# Fitting a nanobody to the helices and strand of SecB

How can a binder cover an oily surface while satisfying the polar groups around it? On SecB, a preprotein translocase subunit from Limosilactobacillus reuteri, the site offers hydrophobic F34, A36, V86 and V91, bordered by charged E80 and K83, polar Q88 and a strand whose backbone can take hydrogen bonds.

Target sequence: MVSSKGVEPKIKFTGYKVKKLTYGMKIELEKPDFQAKYALTTDKKGAEIEISINFRGKYHQKGQLILAGQFSLAEDLNDEEIKMFVSQNGVAMLYPYARTIVSVITSLDDSNVSVLPTLNFVDMLKRNNDE

Starting nanobody: QVQLVESGGGSVQPGESLRLSCQASGRLFLFFLMAWYRQAPGKQRELVARIIGGIPLDYGDSAWGRFTISRDNTRNTVYLQMTSLNVEDTAVYYCNGQAFGDDLRLDAESYWGRGTQVTVSS

Here is the predicted structure of the unmutated complex.
């Protein structure tokens, strides 16, 4: 179907990468607990937004995540519009991934973890191969 | 020049509610992060709540479950709804915002209001 309602997005999230992830006891963390910066390509058609988040685990662990998101920008944006879309849309698009990553990392300390039984895969493979 | 002005503080009794407002003189939508901090006499400033875009990010330990942060970009206002107040919530409450600068490589700049007093006493 050809949509007559389609509006090209002014900022498109194109990917992210983890630049740093630390987690453990006795980790030194720098303030502030949340930092952000962005950079534009020289032609202003691309942006990278980097967020740095300090977080804590269940048993007094500390961690830091630095997550960089890559975005493409519409060509018809002026400088103020770019700043607005980066600030409101860009950071908000990137943050849920950071929240998910932190949630996964801190959940590794679950005291009620289900542990799979210990298996001897070498013995199991030998039995299967022996007929 | 951007200014943040808090209002809605006052004196209340334990168990009561207050709603704080933070009015931005510039365009609030340029702030990717807004937060409330507080400082009681003789104590360090502590985080109360943070919001990114329209998504509440986190709450300080003392505020969890009782306080709610929200923002309305059309009114250039950030709110802190406080419920079940107790004497330990007595403090000056500060609005904080972070916005990107105009440079291609500029780190975010932080802006602070002057604060509004909240006093909880029986």
């Amino acid at each position: 179907m050809v949509s007559s309602k389609g509006v090209e997005p002014k900022i498109k999230f194109t990917g992210y990468k983890v630049k740093k992830l630390t987690y453990g006891m006795k980790i030194e963390l720098e303030k502030p607990d949340f930092q952000a910066k962005y950079a534009l390509t020289t032609d202003k058609k691309g942006a990278e937004i980097e967020i740095s988040i300090n977080f804590r685990g269940k048993y007094h662990q500390k961690g830091q995540l630095i997550l960089a998101g890559q975005f493409s920008l519409a060509e018809d944006l002026n400088d103020e519009e770019i700043k607005m879309f980066v600030s409101q849309n860009g950071v908000a698009m990137l943050y849920p991934y950071a929240r998910t990553i932190v949630s996964v990392i801190t959940s590794l300390d679950d005291s009620n973890v289900s542990v799979l039984p210990t298996l001897n895969f070498v013995d199991m493979l030998k039995r299967n191969n022996d007929e | 020049q951007v200014q943040l002005v808090e209002s809605g503080g006052g004196s209340v009794q334990p168990g009561e509610s207050l709603r704080l407002s933070c009015q931005a003189s510039g365009r609030l939508f340029l702030f990717f992060l807004m937060a409330w901090y507080r400082q009681a006499p003789g104590k360090q400033r502590e985080l109360v709540a943070r919001i990114i875009g329209g998504i509440p990010l986190d709450y300080g330990d003392s505020a969890w479950g009782r306080f709610t942060i929200s923002r309305d970009n059309t009114r250039n206002t950030v709110y802190l709804q406080m419920t079940s107040l107790n004497v330990e919530d007595t403090a000056v409450y500060y609005c904080n915002g972070q916005a990107f600068g105009d440079d291609l490589r500029l780190d975010a700049e932080s802006y602070w209001g002057r604060g509004t007093q909240v006093t909880v006493s029986s």

Numbering is sequential along each chain and follows no antibody scheme. Every structure and binding verdict here is computed, not measured. Each round mutates the baseline, the best design so far.

## CDR1 against the helix

Binder L30 lies against target K83, and its backbone hydrogen-bonds to target S87. In which direction does L30F push predicted binding? Downward. The model finds no reliable placement for the variant, perhaps because a rigid ring fits poorly where leucine sits.

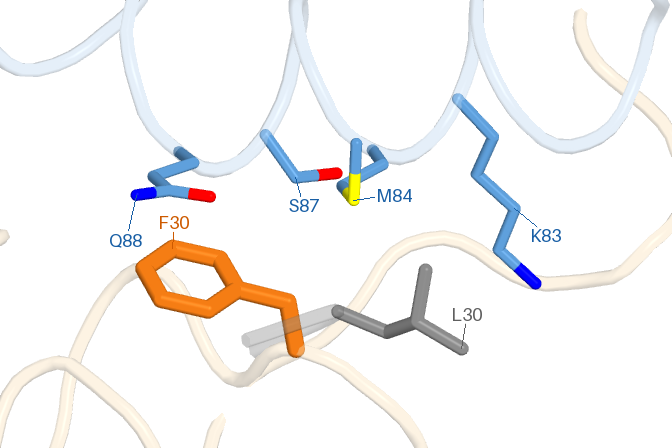
L30F near target K83, M84, S87 and Q88, with the old side chain gray, the new one orange and target residues blue. In every panel, a dashed line is a polar contact in that particular model; the text follows the consensus of the predictions, so the two can differ.

Binder F29 covers target M84 and Q88, with a backbone hydrogen bond to the latter. After F29S and L30G together, does predicted binding go down? Yes, and the pose becomes uncertain. Stripping two hydrophobic side chains probably leaves the helix poorly covered, though their effects cannot be separated.

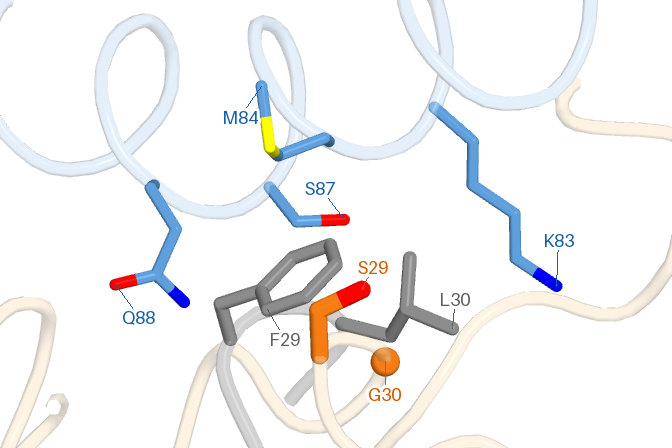
F29S and L30G, overlaid on the baseline pose, near target K83, M84, S87 and Q88.

## The groove and the strand edge

Binder F100, in CDR3, sits between the target's strand (A36, K37, Y38) and helix (V86, S87, V91). Say we introduce F100Y: gain, loss or no real change? A predicted loss, with no trustworthy pose. The added hydroxyl may lack room or a polar partner in this groove.

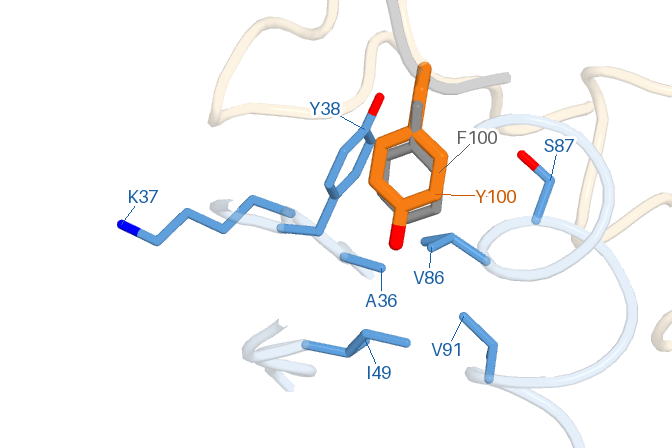
F100Y among target A36, K37, Y38, V86, S87 and V91.

Binder G101 only grazes target K83, and binder R105 grazes target Y38. Is predicted binding lower or higher after G101A with R105Y? Lower, and the variant is not placed convincingly. Such light contacts explain little, though either mutation could alter the loop's shape.

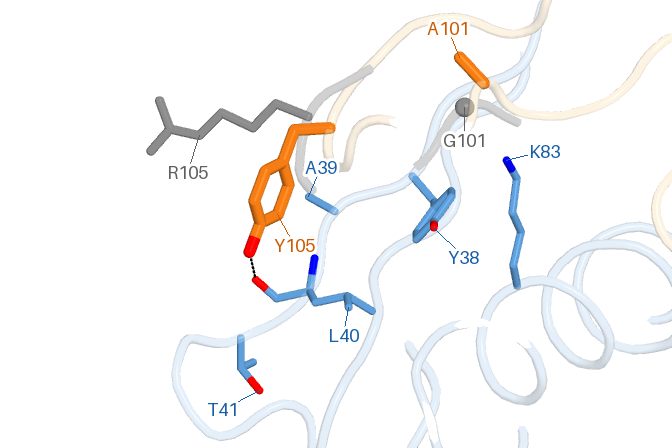
G101A and R105Y near target Y38, A39, L40 and K83.

Binder F32 rests on target F34, A36, S87 and V91, while binder D107 brushes target A36 and K37. Which way do F32M and D107Q move predicted binding? Downward, without a dependable pose. Methionine may cover this patch less well than a flat ring, but D107Q could also contribute.

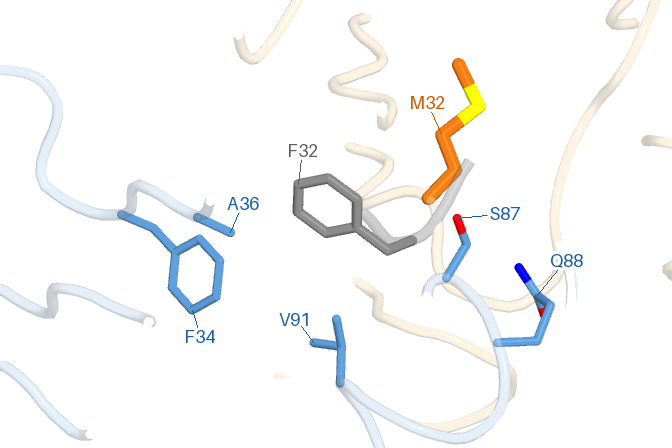
F32M, overlaid on the baseline pose, near target F34, A36, S87 and V91.

Binder Q98 just reaches target F34, and binder A108 forms a backbone-to-backbone hydrogen bond with target A36. Does predicted binding fall after Q98E with A108S? No, it rises, and both mutations join the baseline. S108 keeps that bond, adds another to the A36 backbone and nestles against the residue, while E98 stays peripheral. Serine's hydroxyl is a plausible cause, although neither mutation is tried alone.

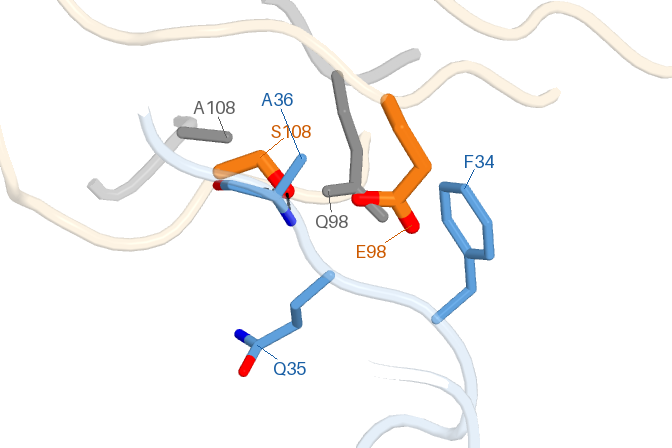
Q98E and A108S beside target F34, Q35 and A36.

## The rim of the interface

Binder L28, in CDR1, makes only glancing contact with target Q88. Suppose we make L28V: gain, loss or little change? A large predicted loss, with no reliable pose. The contacts do not explain it, though valine's branching close to the backbone might distort the loop.

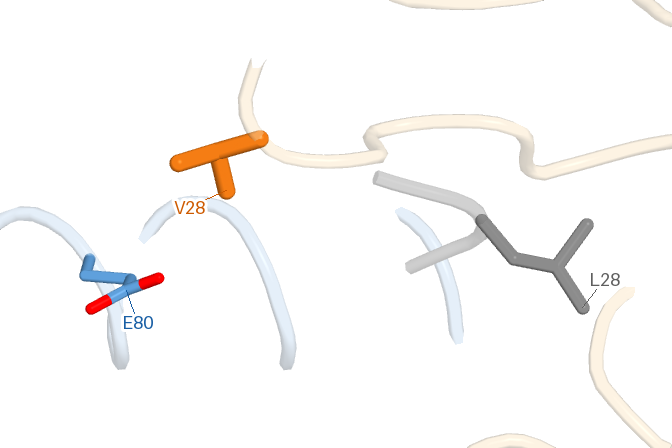
L28V, overlaid on the baseline pose, with target E80.

Binder R105 now touches target A39, bonds backbone-to-backbone with Y38 and forms a salt bridge with E48, but sits near the target's positive K19 and K37. Binder D107 leans on target Q35. Is predicted binding lower or higher after R105K with D107P? Essentially the same, so the baseline stays. K105 merely skims target K37 and Y38, P107 still meets Q35, and binder L57 gains a backbone hydrogen bond to target R99. Lost attraction and relieved repulsion may roughly cancel.

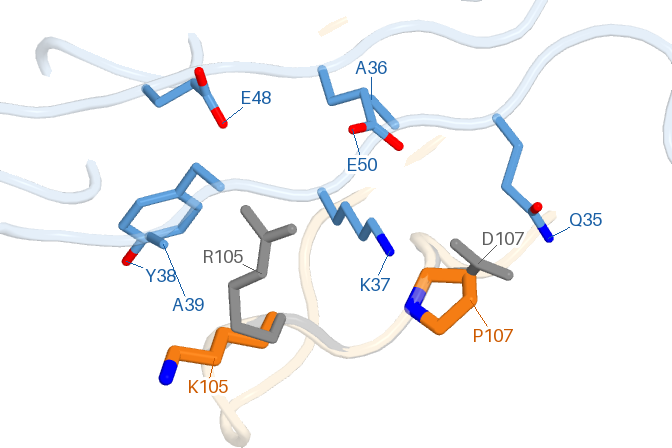
R105K and D107P near target Q35, K37, Y38, A39 and E48.

In this baseline, binder F29 covers target E80 and M84 and keeps its backbone bond to Q88, while binder D107 meets target Q35. In which direction do F29V and D107Y push predicted binding? Sharply downward, leaving the pose uncertain. As with serine earlier, valine may be too small at 29, but the bulky tyrosine could share the blame.

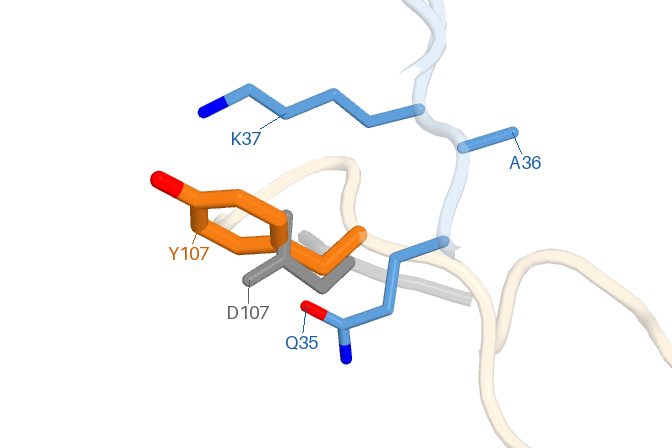
D107Y, overlaid on the baseline pose, near target Q35, A36 and K37.

With binder D107 still against target Q35, does D107P alone lower predicted binding? No, it stays about level and is not kept. Proline preserves that contact, and binder L57 and D58 gain a backbone hydrogen bond and a salt bridge, respectively, to target R99. The charge at 107 seems dispensable, and extra contacts evidently need not bring a gain.

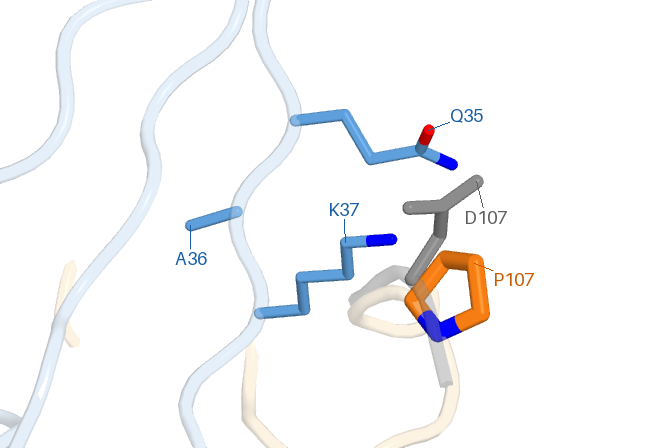
D107P beside target Q35, A36 and K37.

## CDR3 side chains and backbone

Binder F100 still spans target A36 to Y38 and V86, S87 and V91. Say we put in F100L: gain, loss or no real change? A large predicted loss, with no credible placement. Leucine is hydrophobic too, but is probably too small to bridge the groove.

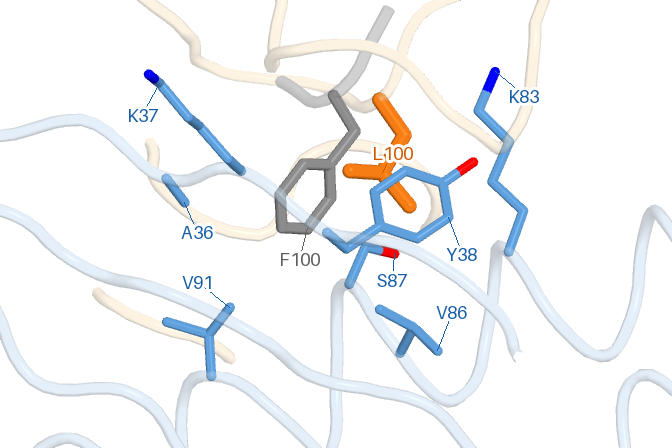
F100L among target A36, K37, Y38, V86, S87 and V91.

Binder S108 touches target A36 and makes two hydrogen bonds to its backbone. Is predicted binding lower or higher after S108G? Much lower, and the pose is unreliable. Glycine removes the hydroxyl, and its flexibility may also loosen the backbone pairing that both alanine and serine support.

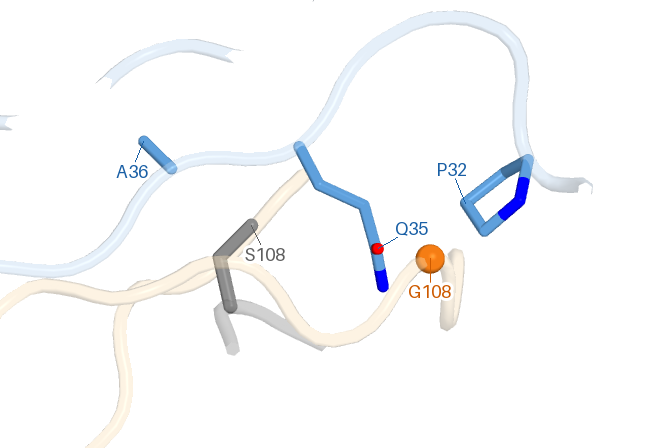
S108G, overlaid on the baseline pose, near target P32, Q35 and A36.

Binder L104 lies on target Y38 and L40, next to binder R105 with its mixed charged surroundings. Which way do L104P and R105K push predicted binding? Upward, and both enter the baseline. P104 bonds backbone-to-backbone with target Y38 and touches Y38 and K83, while K105 rests on target A39. Target K83 trades a salt bridge with binder D102 for a hydrogen bond to the G101 backbone, and binder D58 pairs with target R99. Proline may hold the loop in a shape that suits the strand. R105K brought no gain alongside D107P, which points toward L104P without isolating it.

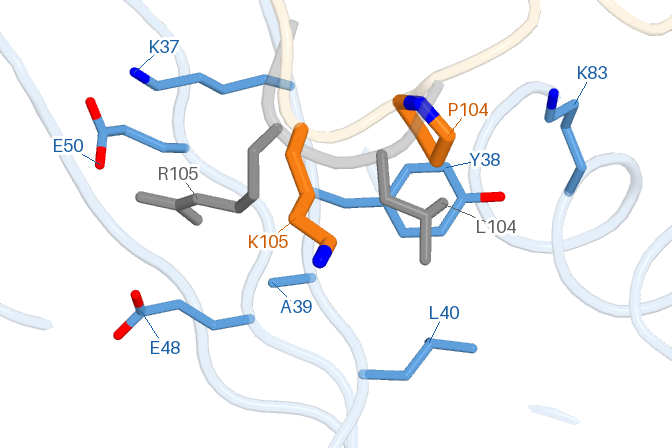
L104P and R105K near target K37, Y38, A39, L40, E48 and K83.

Binder G101 now has that backbone hydrogen bond to target K83. Does predicted binding drop after G101Y? Yes, steeply, and no convincing pose emerges. This turn may need glycine's small size or unusual backbone angles, which would also fit the earlier loss involving alanine.

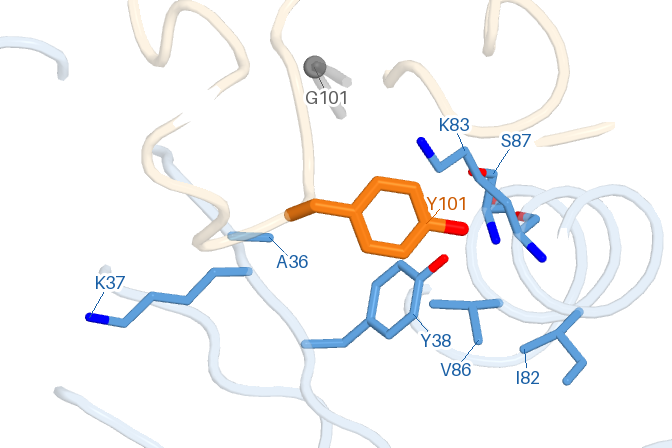
G101Y, overlaid on the baseline pose, near target Y38, I82, K83 and V86.

Binder F100 continues to touch both walls of the groove, including target K37 and V91. Suppose we try F100M: gain, loss or little change? A large predicted loss. Methionine reaches target A36, Y38, V86 and S87 but gives up K37 and V91. Binder D102 regains its salt bridge to target K83, while D58 loses its bridge to R99. Together with tyrosine and leucine, this suggests that the groove prefers a full, nonpolar ring.

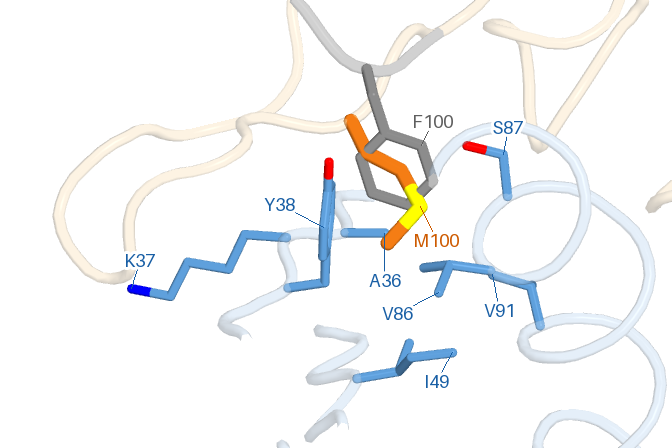
F100M among target A36, K37, Y38, V86, S87 and V91.

## CDR2 at the helix

Binder G54 forms a backbone-to-backbone hydrogen bond with target Q88. Is predicted binding lower or higher after G54S? Higher, so the mutation is kept. S54 makes the same bond, and the contacts therefore do not explain the gain. Serine may simply steady the loop.

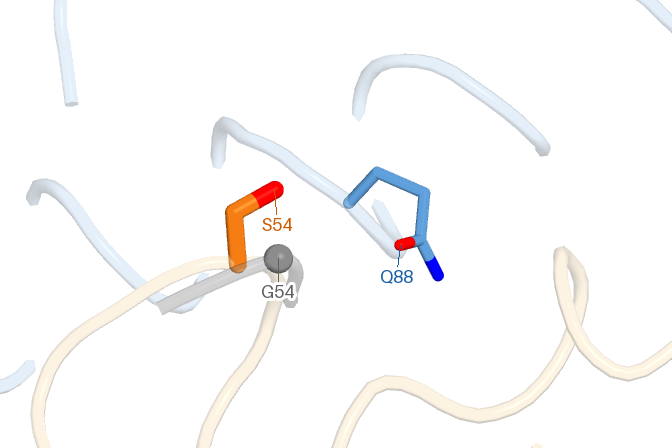
G54S beside target Q88.

## What this target wants

The best design carries G54S, Q98E, L104P, R105K and A108S. It has a confidently modelled interface and is predicted to bind far better than the starting nanobody.

Its sequence: QVQLVESGGGSVQPGESLRLSCQASGRLFLFFLMAWYRQAPGKQRELVARIIGSIPLDYGDSAWGRFTISRDNTRNTVYLQMTSLNVEDTAVYYCNGEAFGDDPKLDSESYWGRGTQVTVSS

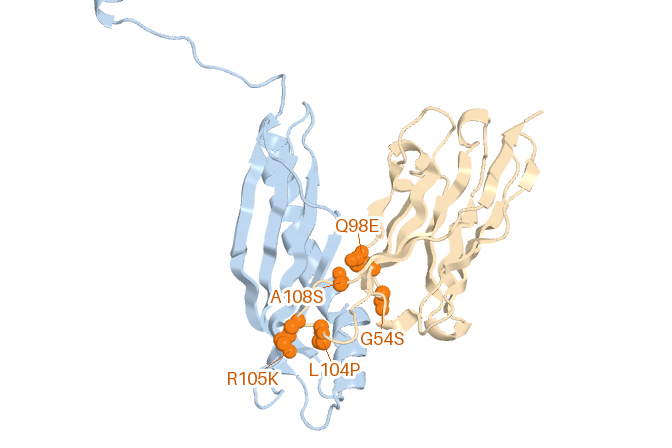
The whole final complex, with the target pale blue, the binder pale orange and side chains that differ from the start as orange spheres.

The predictions favor phenylalanine at binder 100, between the target's strand and helix, over tyrosine, leucine or methionine. They also favor keeping CDR1's hydrophobic L28, F29, L30 and F32, although the evidence for F29 and F32 comes only from paired mutations.

Along the strand, the favored design pairs backbone with backbone, using binder P104 and K105 at target Y38 and a small, polar S108 at target A36. At the helix, it keeps glycine at binder 101 beside target K83 and serine at 54 beside target Q88. Binder R27 and D58 supply salt bridges to target E80 and R99, though neither is tested directly, and binder 107 tolerates aspartate or proline.

The predictions argue against shrinking the hydrophobic anchors, adding bulk at binder 30 or 101, placing glycine at 108, or assuming that a residue with little target contact is free to change.